Researcher: Our target is a DUF309 domain-containing protein from Bacillaceae, possibly a single domain of it. The site is largely helical, and the binder is a 63-residue minibinder with three helices.

Target sequence: MAHYEEAYLDYLVHFHSTRDYFECHEIMEDHWLESGKDVRWLALIQLAVAVYHERQKNWNGSNRLYERTRQHILANPQMLESLAIDENKLLMMVEERLERIHFRAEYEPFNLPLQDAELIESARLRAEEKGLHWQSDDSADPSLNPMVSRHKIRDRSEVVEAREKALAEKQKKREGQ

Starting binder: MTRKERREKYLKKFIFHANLYLNEPDDGSPDGEIKLALLQLEEDRLFDEGFTAEEIAEAYSKL

Folding the sequences together gives this model.
């Protein structure tokens, strides 16, 4: 029987049940740091952040993170095999997401291409234990998940202005020195 | 973890990512967009912990 990390099961629960890609990132980042910064976890972190930004219509950041995810898979053949992820199918999905971003298509969720029925059952049971609904297809029903508010587009203009001002101040400081 | 401890933890994570984005030389590479995307995620976390846009803006001004 294959054994999967608890953090990976929790990642899958949020990716497939809550669609809370922020939480996917939180869980896996903590695990990645604790487990010696394994590239498998980094790829999953960057995938979740890519989806998060796509949903927010942050096109440039989403594009770069999907590309980075793609680069990790291509540079590390079979790295996701131990996680029962179909690497070729995931690559095809990532390339499709990149195309959708290029055309600024409306967001639709997707499921990871999992190859192990025991993994899927374990993650589904874990979701049930948490009172969550495992979404077995790519349904885009926003009413199923109370965490959707975290992914809503919000007015960030004051924060964006402050960040850009801070960046300009740093660049001016570097140039004057 | 207390609310105060959570807010301090996430402010530290925000500052770390903000410094990575703001202090790296601009060489036109895609890494800058990745750092920005990660920093934006940390900004959203601060909002979720109850920070206001004004508080986040003030944090930027101190970097």
């Amino acid at each position: 029987m294959a054994h999967y990390e608890e953090a990976y099961l929790d990642y899958l629960v949020h990716f497939h049940s809550t669609r809370d890609y922020f939480e996917c990132h939180e869980i896996m980042e903590d695990h990645w740091l604790e487990s010696g910064k394994d590239v498998r976890w980094l790829a999953l972190i960057q995938l979740a952040v890519a989806v998060y930004h796509e949903r927010q219509k942050n096109w440039n950041g989403s594009n770069r993170l999907y590309e980075r995810t793609r680069q990790h898979i291509l540079a590390n053949p079979q790295m996701l095999e131990s996680l029962a992820i179909d690497e070729n199918k995931l690559l095809m999905m990532v390339e499709e997401r990149l195309e959708r971003i290029h055309f600024r298509a409306e967001y639709e969720p997707f499921n990871l291409p999992l190859q192990d029925a025991e993994l899927i059952e374990s993650a589904r049971l874990r979701a049930e234990e948490k009172g969550l609904h495992w979404q077995s297809d790519d349904s885009a029903d926003p009413s199923l998940n109370p965490m959707v508010s975290r992914h809503k587009i919000r007015d960030r203009s004051e924060v964006v202005e402050a960040r850009e001002k801070a960046l300009a101040e740093k660049q001016k400081k570097r140039e004057g020195q | 973890m207390t609310r105060k401890e959570r807010r301090e933890k996430y402010l530290k994570k925000f500052i770390f990512h903000a410094n990575l984005y703001l202090n790296e030389p601009d060489d036109g590479s895609p890494d800058g967009e990745i750092k920005l995307a990660l920093l934006q995620l940390e900004e959203d976390r601060l909002f979720d912990e109850g920070f206001t846009a004004e508080e986040i803006a003030e944090a930027y001004s101190k970097l």

How do they meet?

Modeller: Binder helix 2 lies against target Phe22, Val49, Tyr52 and His53, between acidic Glu26 and Glu29 and an arginine-rich stretch around Arg156. Binder helices 1 and 3 reach the target helix carrying Val159, Arg163 and Leu167. All structures and binding changes here are computed, not measured.

Researcher: Each design is compared with the parent, the best binder so far. What do Asp44Leu in helix 2 and Ile56Val in helix 3 do?

Modeller: Predicted binding is about the same. Binder Asp44 hydrogen-bonds to target Tyr52 and forms salt bridges with Arg154 and Arg156. Leucine instead rests against target Phe22, His151 and Arg156, so nonpolar contact may offset the lost polar bonds. Val56 still touches target Val159.

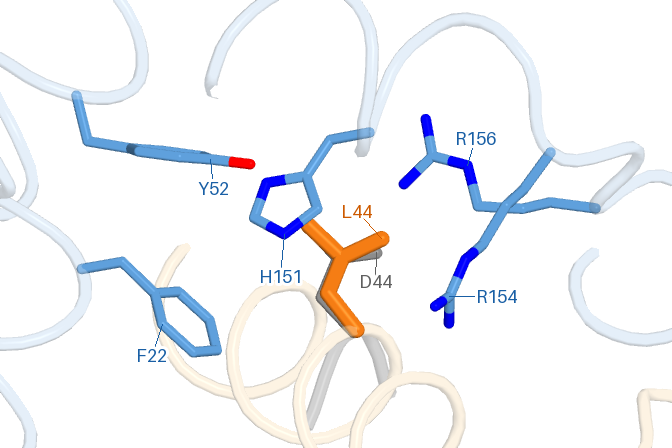
Asp44Leu, with the old side chain gray, the new one orange, and target Phe22, Tyr52, His151, Arg154 and Arg156 blue. Here and below, any dashes link polar atoms that lie close in one sampled model; a bond that most other predictions lack is treated as absent in the text.

Researcher: What about Tyr21Trp in helix 1 with Leu41Met in helix 2?

Modeller: The design ties with the parent in silico. Tryptophan keeps the tyrosine's contacts with target Arg163 and Leu167, while methionine fills the leucine's place among target Phe22, His25, Val49 and Tyr52. Both swaps preserve the side chain's general character.

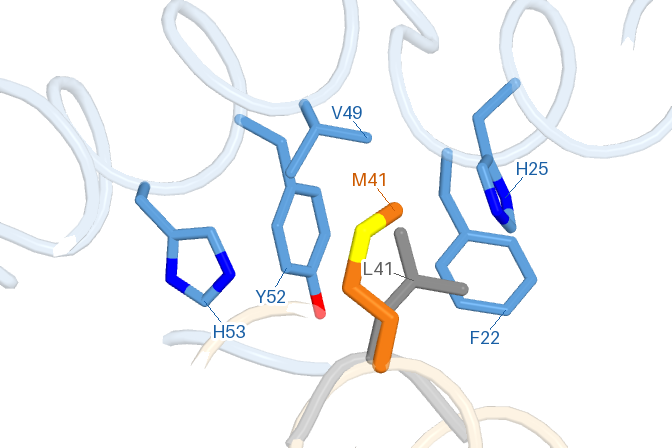
Leu41Met among target Phe22, His25, Val49, Tyr52 and His53.

Researcher: And Asp44Thr with Glu54Ile in helix 3?

Modeller: No real change in binding is predicted. Threonine gives up the aspartate's salt bridges but hydrogen-bonds to target Arg156 and touches Phe22 and His151, perhaps an even exchange. Binder position 54 only grazes target Glu158 with either side chain.

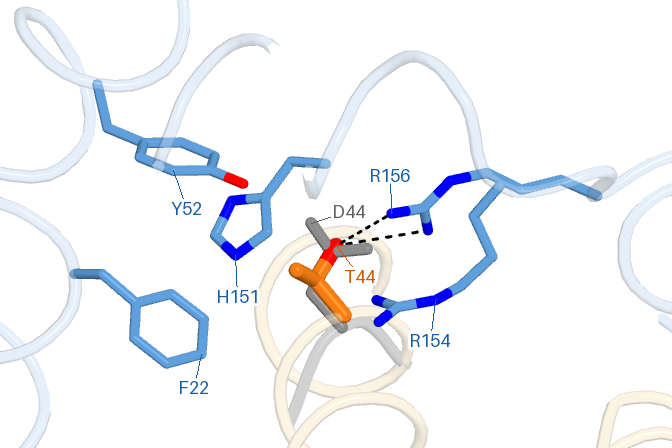
Asp44Thr near target Phe22, Tyr52, His151 and Arg156.

Researcher: How do Glu24Tyr, in the loop after helix 1, and Asp44Tyr fare?

Modeller: Predicted binding holds steady. The ring at 44 meets target Phe22, Tyr52, His151 and Arg156, with a hydrogen bond to Arg156 in place of the salt bridges. Binder position 24 remains at the fringe, by target Arg174.

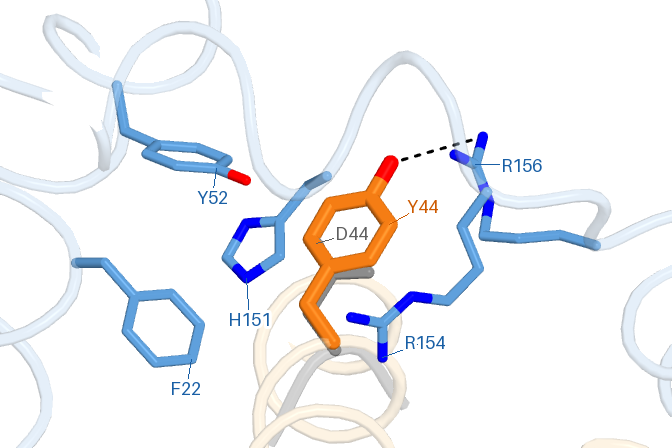
Asp44Tyr with target Phe22, Tyr52, His151 and Arg156.

Researcher: What comes of Arg45Tyr and Phe47Tyr, both in helix 2?

Modeller: They leave predicted binding much as it is. Tyr45 trades a salt bridge with target Glu26 for hydrogen bonds to His25 and the backbone of Phe22 and Glu26, which may compensate. Tyr47 stays against target Arg154 but loses Val159.

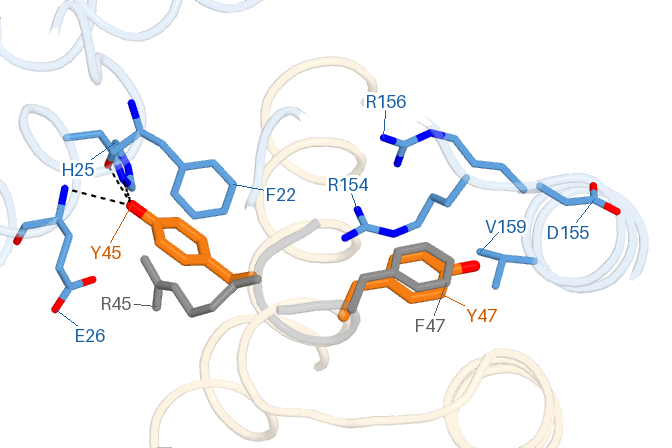
Arg45Tyr and Phe47Tyr with target Phe22, His25, Glu26, Arg154 and Val159.

Researcher: And Asn23Asp in helix 1 with Ala53Trp in helix 3?

Modeller: This pair is predicted to impair binding, so the starting design remains the parent. Binder Ala53 touches target Glu158, whereas tryptophan reaches Arg154, Arg156 and Val159, and binder Phe47 loses its contact with that valine. Position 23 hardly meets the target either way. Crowding by the large ring is plausible, but the mutations are not separated.

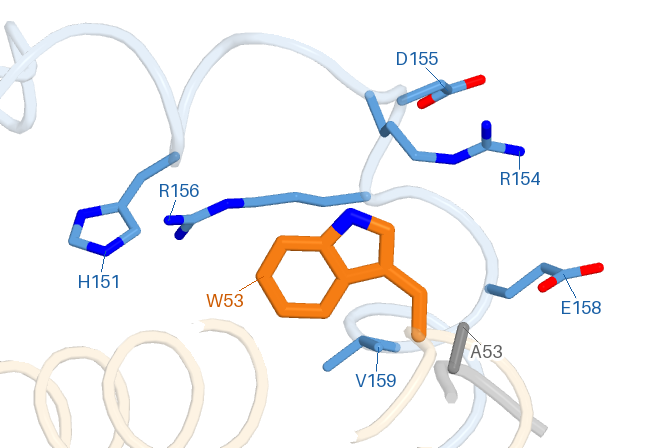
Ala53Trp beside target Arg154, Arg156, Glu158 and Val159.

Researcher: What about Leu41Met with its neighbour Glu42Met?

Modeller: Predicted binding is stronger, and this design becomes the parent. Met41 keeps the leucine's partners and adds target His53. Binder Glu42 sits close to target Glu29, acid against acid, whereas the neutral methionine leans on target Phe22. Binder Arg45 loses its salt bridge with target Glu26. Relief of charge repulsion is a likely explanation, since Leu41Met brings no gain alongside Tyr21Trp, though neither methionine appears alone.

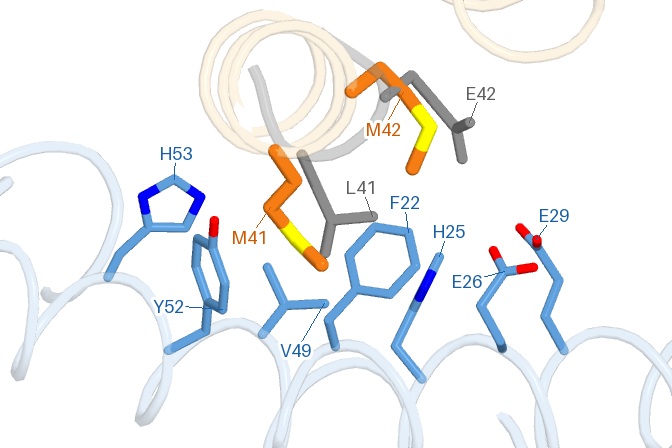
Leu41Met and Glu42Met with target Phe22, His25, Glu29, Val49, Tyr52 and His53.

Researcher: On that parent, what do Asp27Val in the loop and Asp48Val in helix 2 do?

Modeller: The design outperforms the parent in silico, and both valines are carried forward with the methionines. Binder Asp27 has no stable partner, while valine reaches target Leu167. Position 48 exchanges a salt bridge with target Arg154 for contact with Pro146 and Met147. Elsewhere, binder Asp31 and Glu33 gain salt bridges with target Arg68 and Arg64. Both valines find nonpolar partners, which may help, but the credit belongs to the pair.

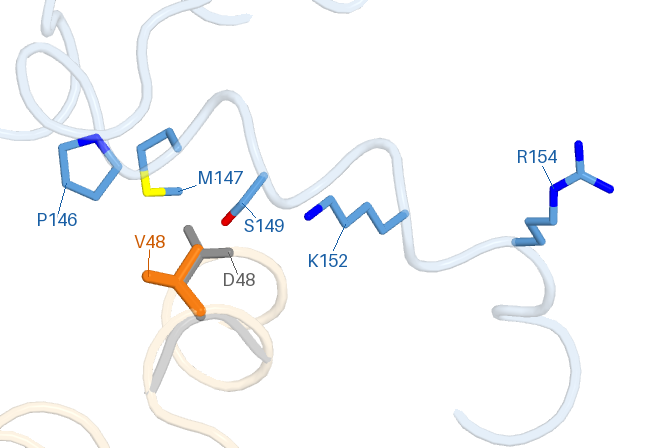
Asp48Val near target Pro146, Met147 and Arg154.

Researcher: How does His17Tyr in helix 1 with Met42Gln compare?

Modeller: Predicted binding is level with the new parent. Tyr17 hydrogen-bonds to target Glu29, which histidine only brushes. Gln42 largely gives up the methionine's contact with target Phe22, suggesting that the absence of a negative charge matters more here than that contact.

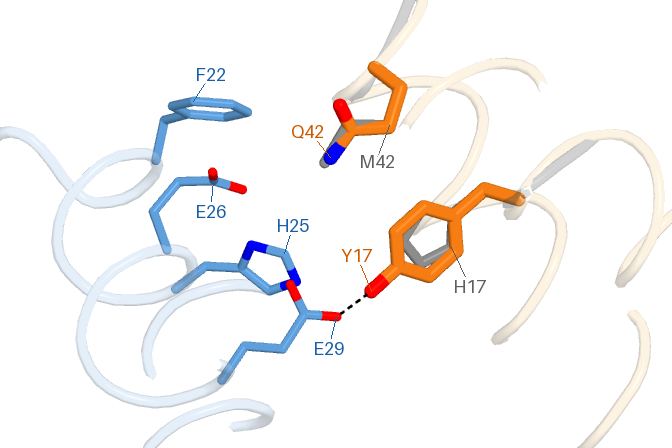
Met42Gln and His17Tyr with target Phe22, His25, Glu26 and Glu29.

Researcher: And Met42Leu with Asp44Ser?

Modeller: The computed outcome is a tie. Leu42 has no lasting target contact, and Ser44 loses the hydrogen bond to target Tyr52 and the salt bridge with Arg156. A new salt bridge from binder Lys9 to target Glu26 may compensate, or the lost contacts may be dispensable.

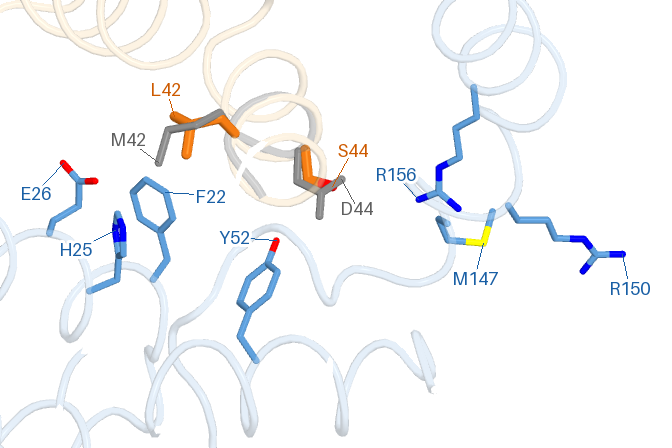
Asp44Ser and Met42Leu with target Phe22, Glu26, Tyr52 and Arg156.

Researcher: What happens with Glu33Gln and Ile34Val, early in helix 2?

Modeller: Binding is predicted to stay similar. Gln33 loses the salt bridge with target Arg64 but still lies against it and hydrogen-bonds to Asn60. The shorter Val34 keeps target Leu65 while losing Arg64 and Arg68, so this patch seems to accept modest changes.

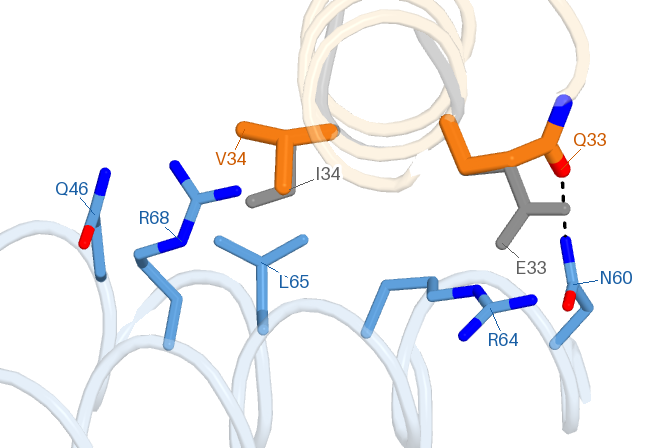
Ile34Val and Glu33Gln near target Asn60, Arg64, Leu65 and Arg68.

Researcher: And Pro30Trp with Leu38Asp, in the same helix?

Modeller: The design matches the parent in silico. Trp30 adds target Glu67 to the proline's contact with Arg64, while Asp38 mostly withdraws from target Val49. A charge beside that valine would ordinarily seem costly, and the contacts do not settle why it is tolerated.

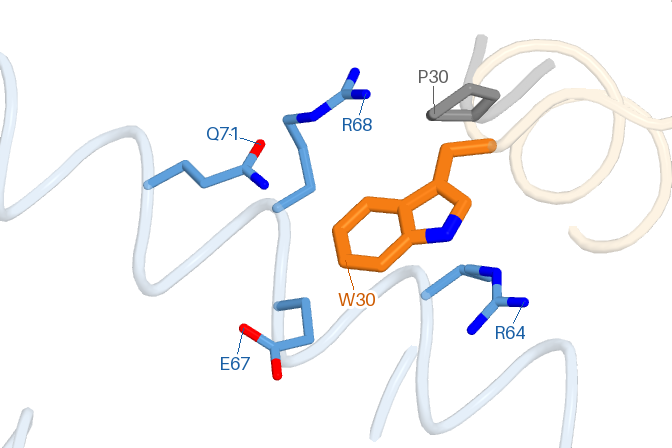
Pro30Trp beside target Arg64, Glu67, Arg68 and Gln71.

Researcher: What about Lys9Leu in helix 1 and Gln40Asp in helix 2?

Modeller: Predicted binding is essentially unchanged. Both original residues only skim the target, and Leu9 has no steady partner. Asp40 gains a salt bridge and a backbone hydrogen bond with target Arg156, possibly offset by the loss of binder Lys13's salt bridge with target Glu29.

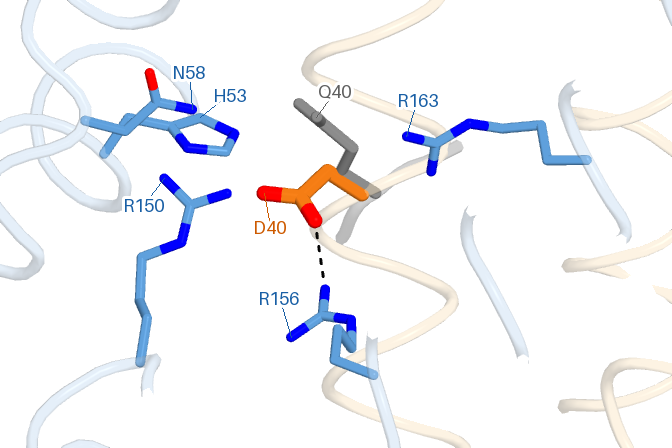
Gln40Asp with target His53, Arg156 and Arg163.

Researcher: How do Glu24Trp in the loop and Glu43Ala in helix 2 fare?

Modeller: They make little difference to predicted binding. Position 24 loses the backbone hydrogen bond it makes to target Arg174 in this parent. Ala43 loses salt bridges with target Arg156 and Arg163, plus contact with Val159. Nothing replaces them, so the contacts do not explain the tie.

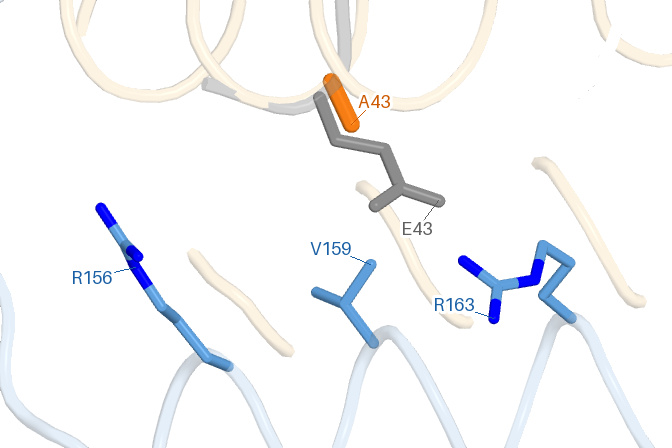
Glu43Ala near target Arg156, Val159 and Arg163.

Researcher: And Glu43Ala paired with Ile34Val?

Modeller: Modelled binding again resembles the parent's. Here Val34 retains target Arg64, Leu65 and Arg68. Ala43 sheds the same contacts as before, and binder Asp44 also loses its salt bridge with target Arg156. These charge pairs may contribute little overall, as is common where water competes for them.

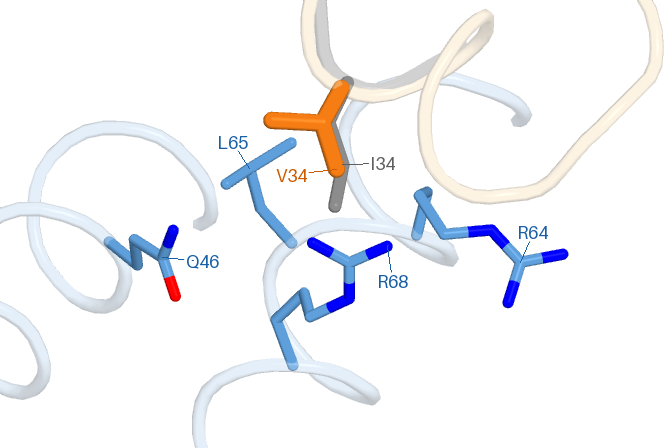
Ile34Val with target Gln46, Arg64, Leu65 and Arg68.

Researcher: What do Glu24Asp and Arg45Gln give?

Modeller: Neither a clear gain nor a clear loss is predicted. Asp24 lacks the backbone hydrogen bond to target Arg174. Gln45 loses target Met147 but stays against Phe22, as arginine and tyrosine do, so a positive charge seems unnecessary here.

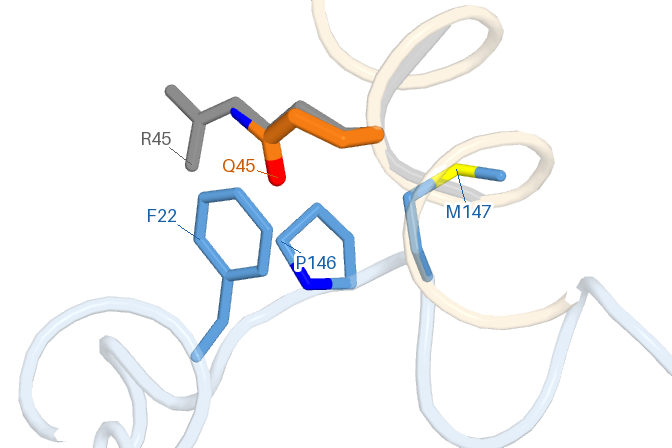
Arg45Gln beside target Phe22, Pro146 and Met147.

Researcher: And Phe47Pro in helix 2 with Ala57Ile in helix 3?

Modeller: In silico, the design is on a par with the parent. Proline gives up the ring's contacts with target Arg156 and Val159 and only grazes Ile153. Ile57 keeps target Glu158 and adds Ala162, while binder Lys9 and Tyr10 gain polar bonds to target Glu26. Those gains may compensate, although proline usually strains a helix.

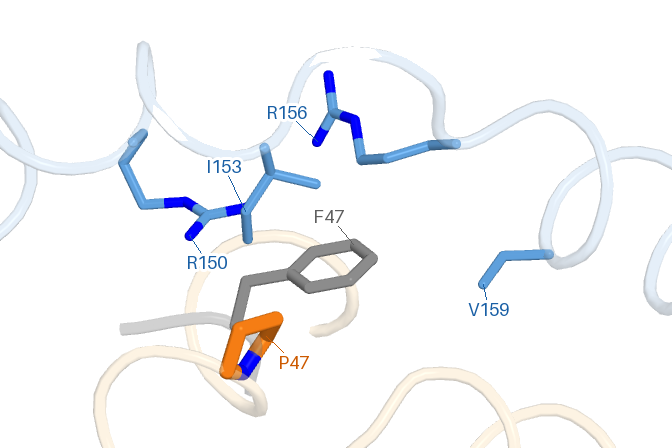
Phe47Pro with target Arg150, Ile153, Arg156 and Val159.

Researcher: Which design is best overall?

Modeller: The one carrying Asp27Val, Leu41Met, Glu42Met and Asp48Val. Its predicted binding is far stronger than the starting design's, and its interface is modelled with confidence.

Final binder: MTRKERREKYLKKFIFHANLYLNEPDVGSPDGEIKLALLQMMEDRLFVEGFTAEEIAEAYSKL

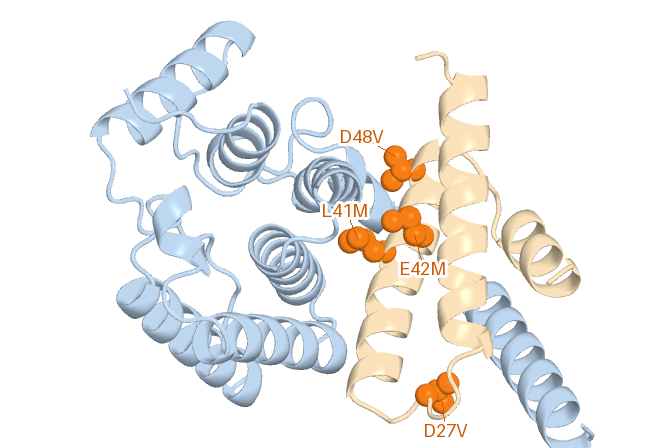
The final complex, with the target pale blue, the binder pale orange and the side chains that differ from the start as orange spheres.

Researcher: What does this target want from a binder?

Modeller: The predictions favor a largely nonpolar face on helix 2. At its centre, binder position 41 holds methionine or leucine among target Phe22, His25, Val49 and Tyr52. Nearby, binder Ala37 meets target His53, and a branched side chain at 34 meets target Leu65. Binder Tyr21, Leu22, Ile56 and Tyr60 cover the target helix from Val159 to Leu167 with aromatic and aliphatic groups, though these positions vary only conservatively or not at all.

The predictions also favor an uncharged residue at binder position 42, near target Glu29, where methionine, glutamine and leucine all appear in comparable designs. Valines at 27 and 48 are favored as a pair over aspartates. Val48's contacts shift or vanish in several tied designs, so removing the acids may matter more than a precise fit.

Binder positions 43, 44 and 45 seem not to need their salt bridges, and added hydrogen bonds bring no clear predicted gain. The things to avoid, as far as paired mutations can show, are an acid at 42, acids at 27 and 48, and bulky tryptophan at 53 together with aspartate at 23.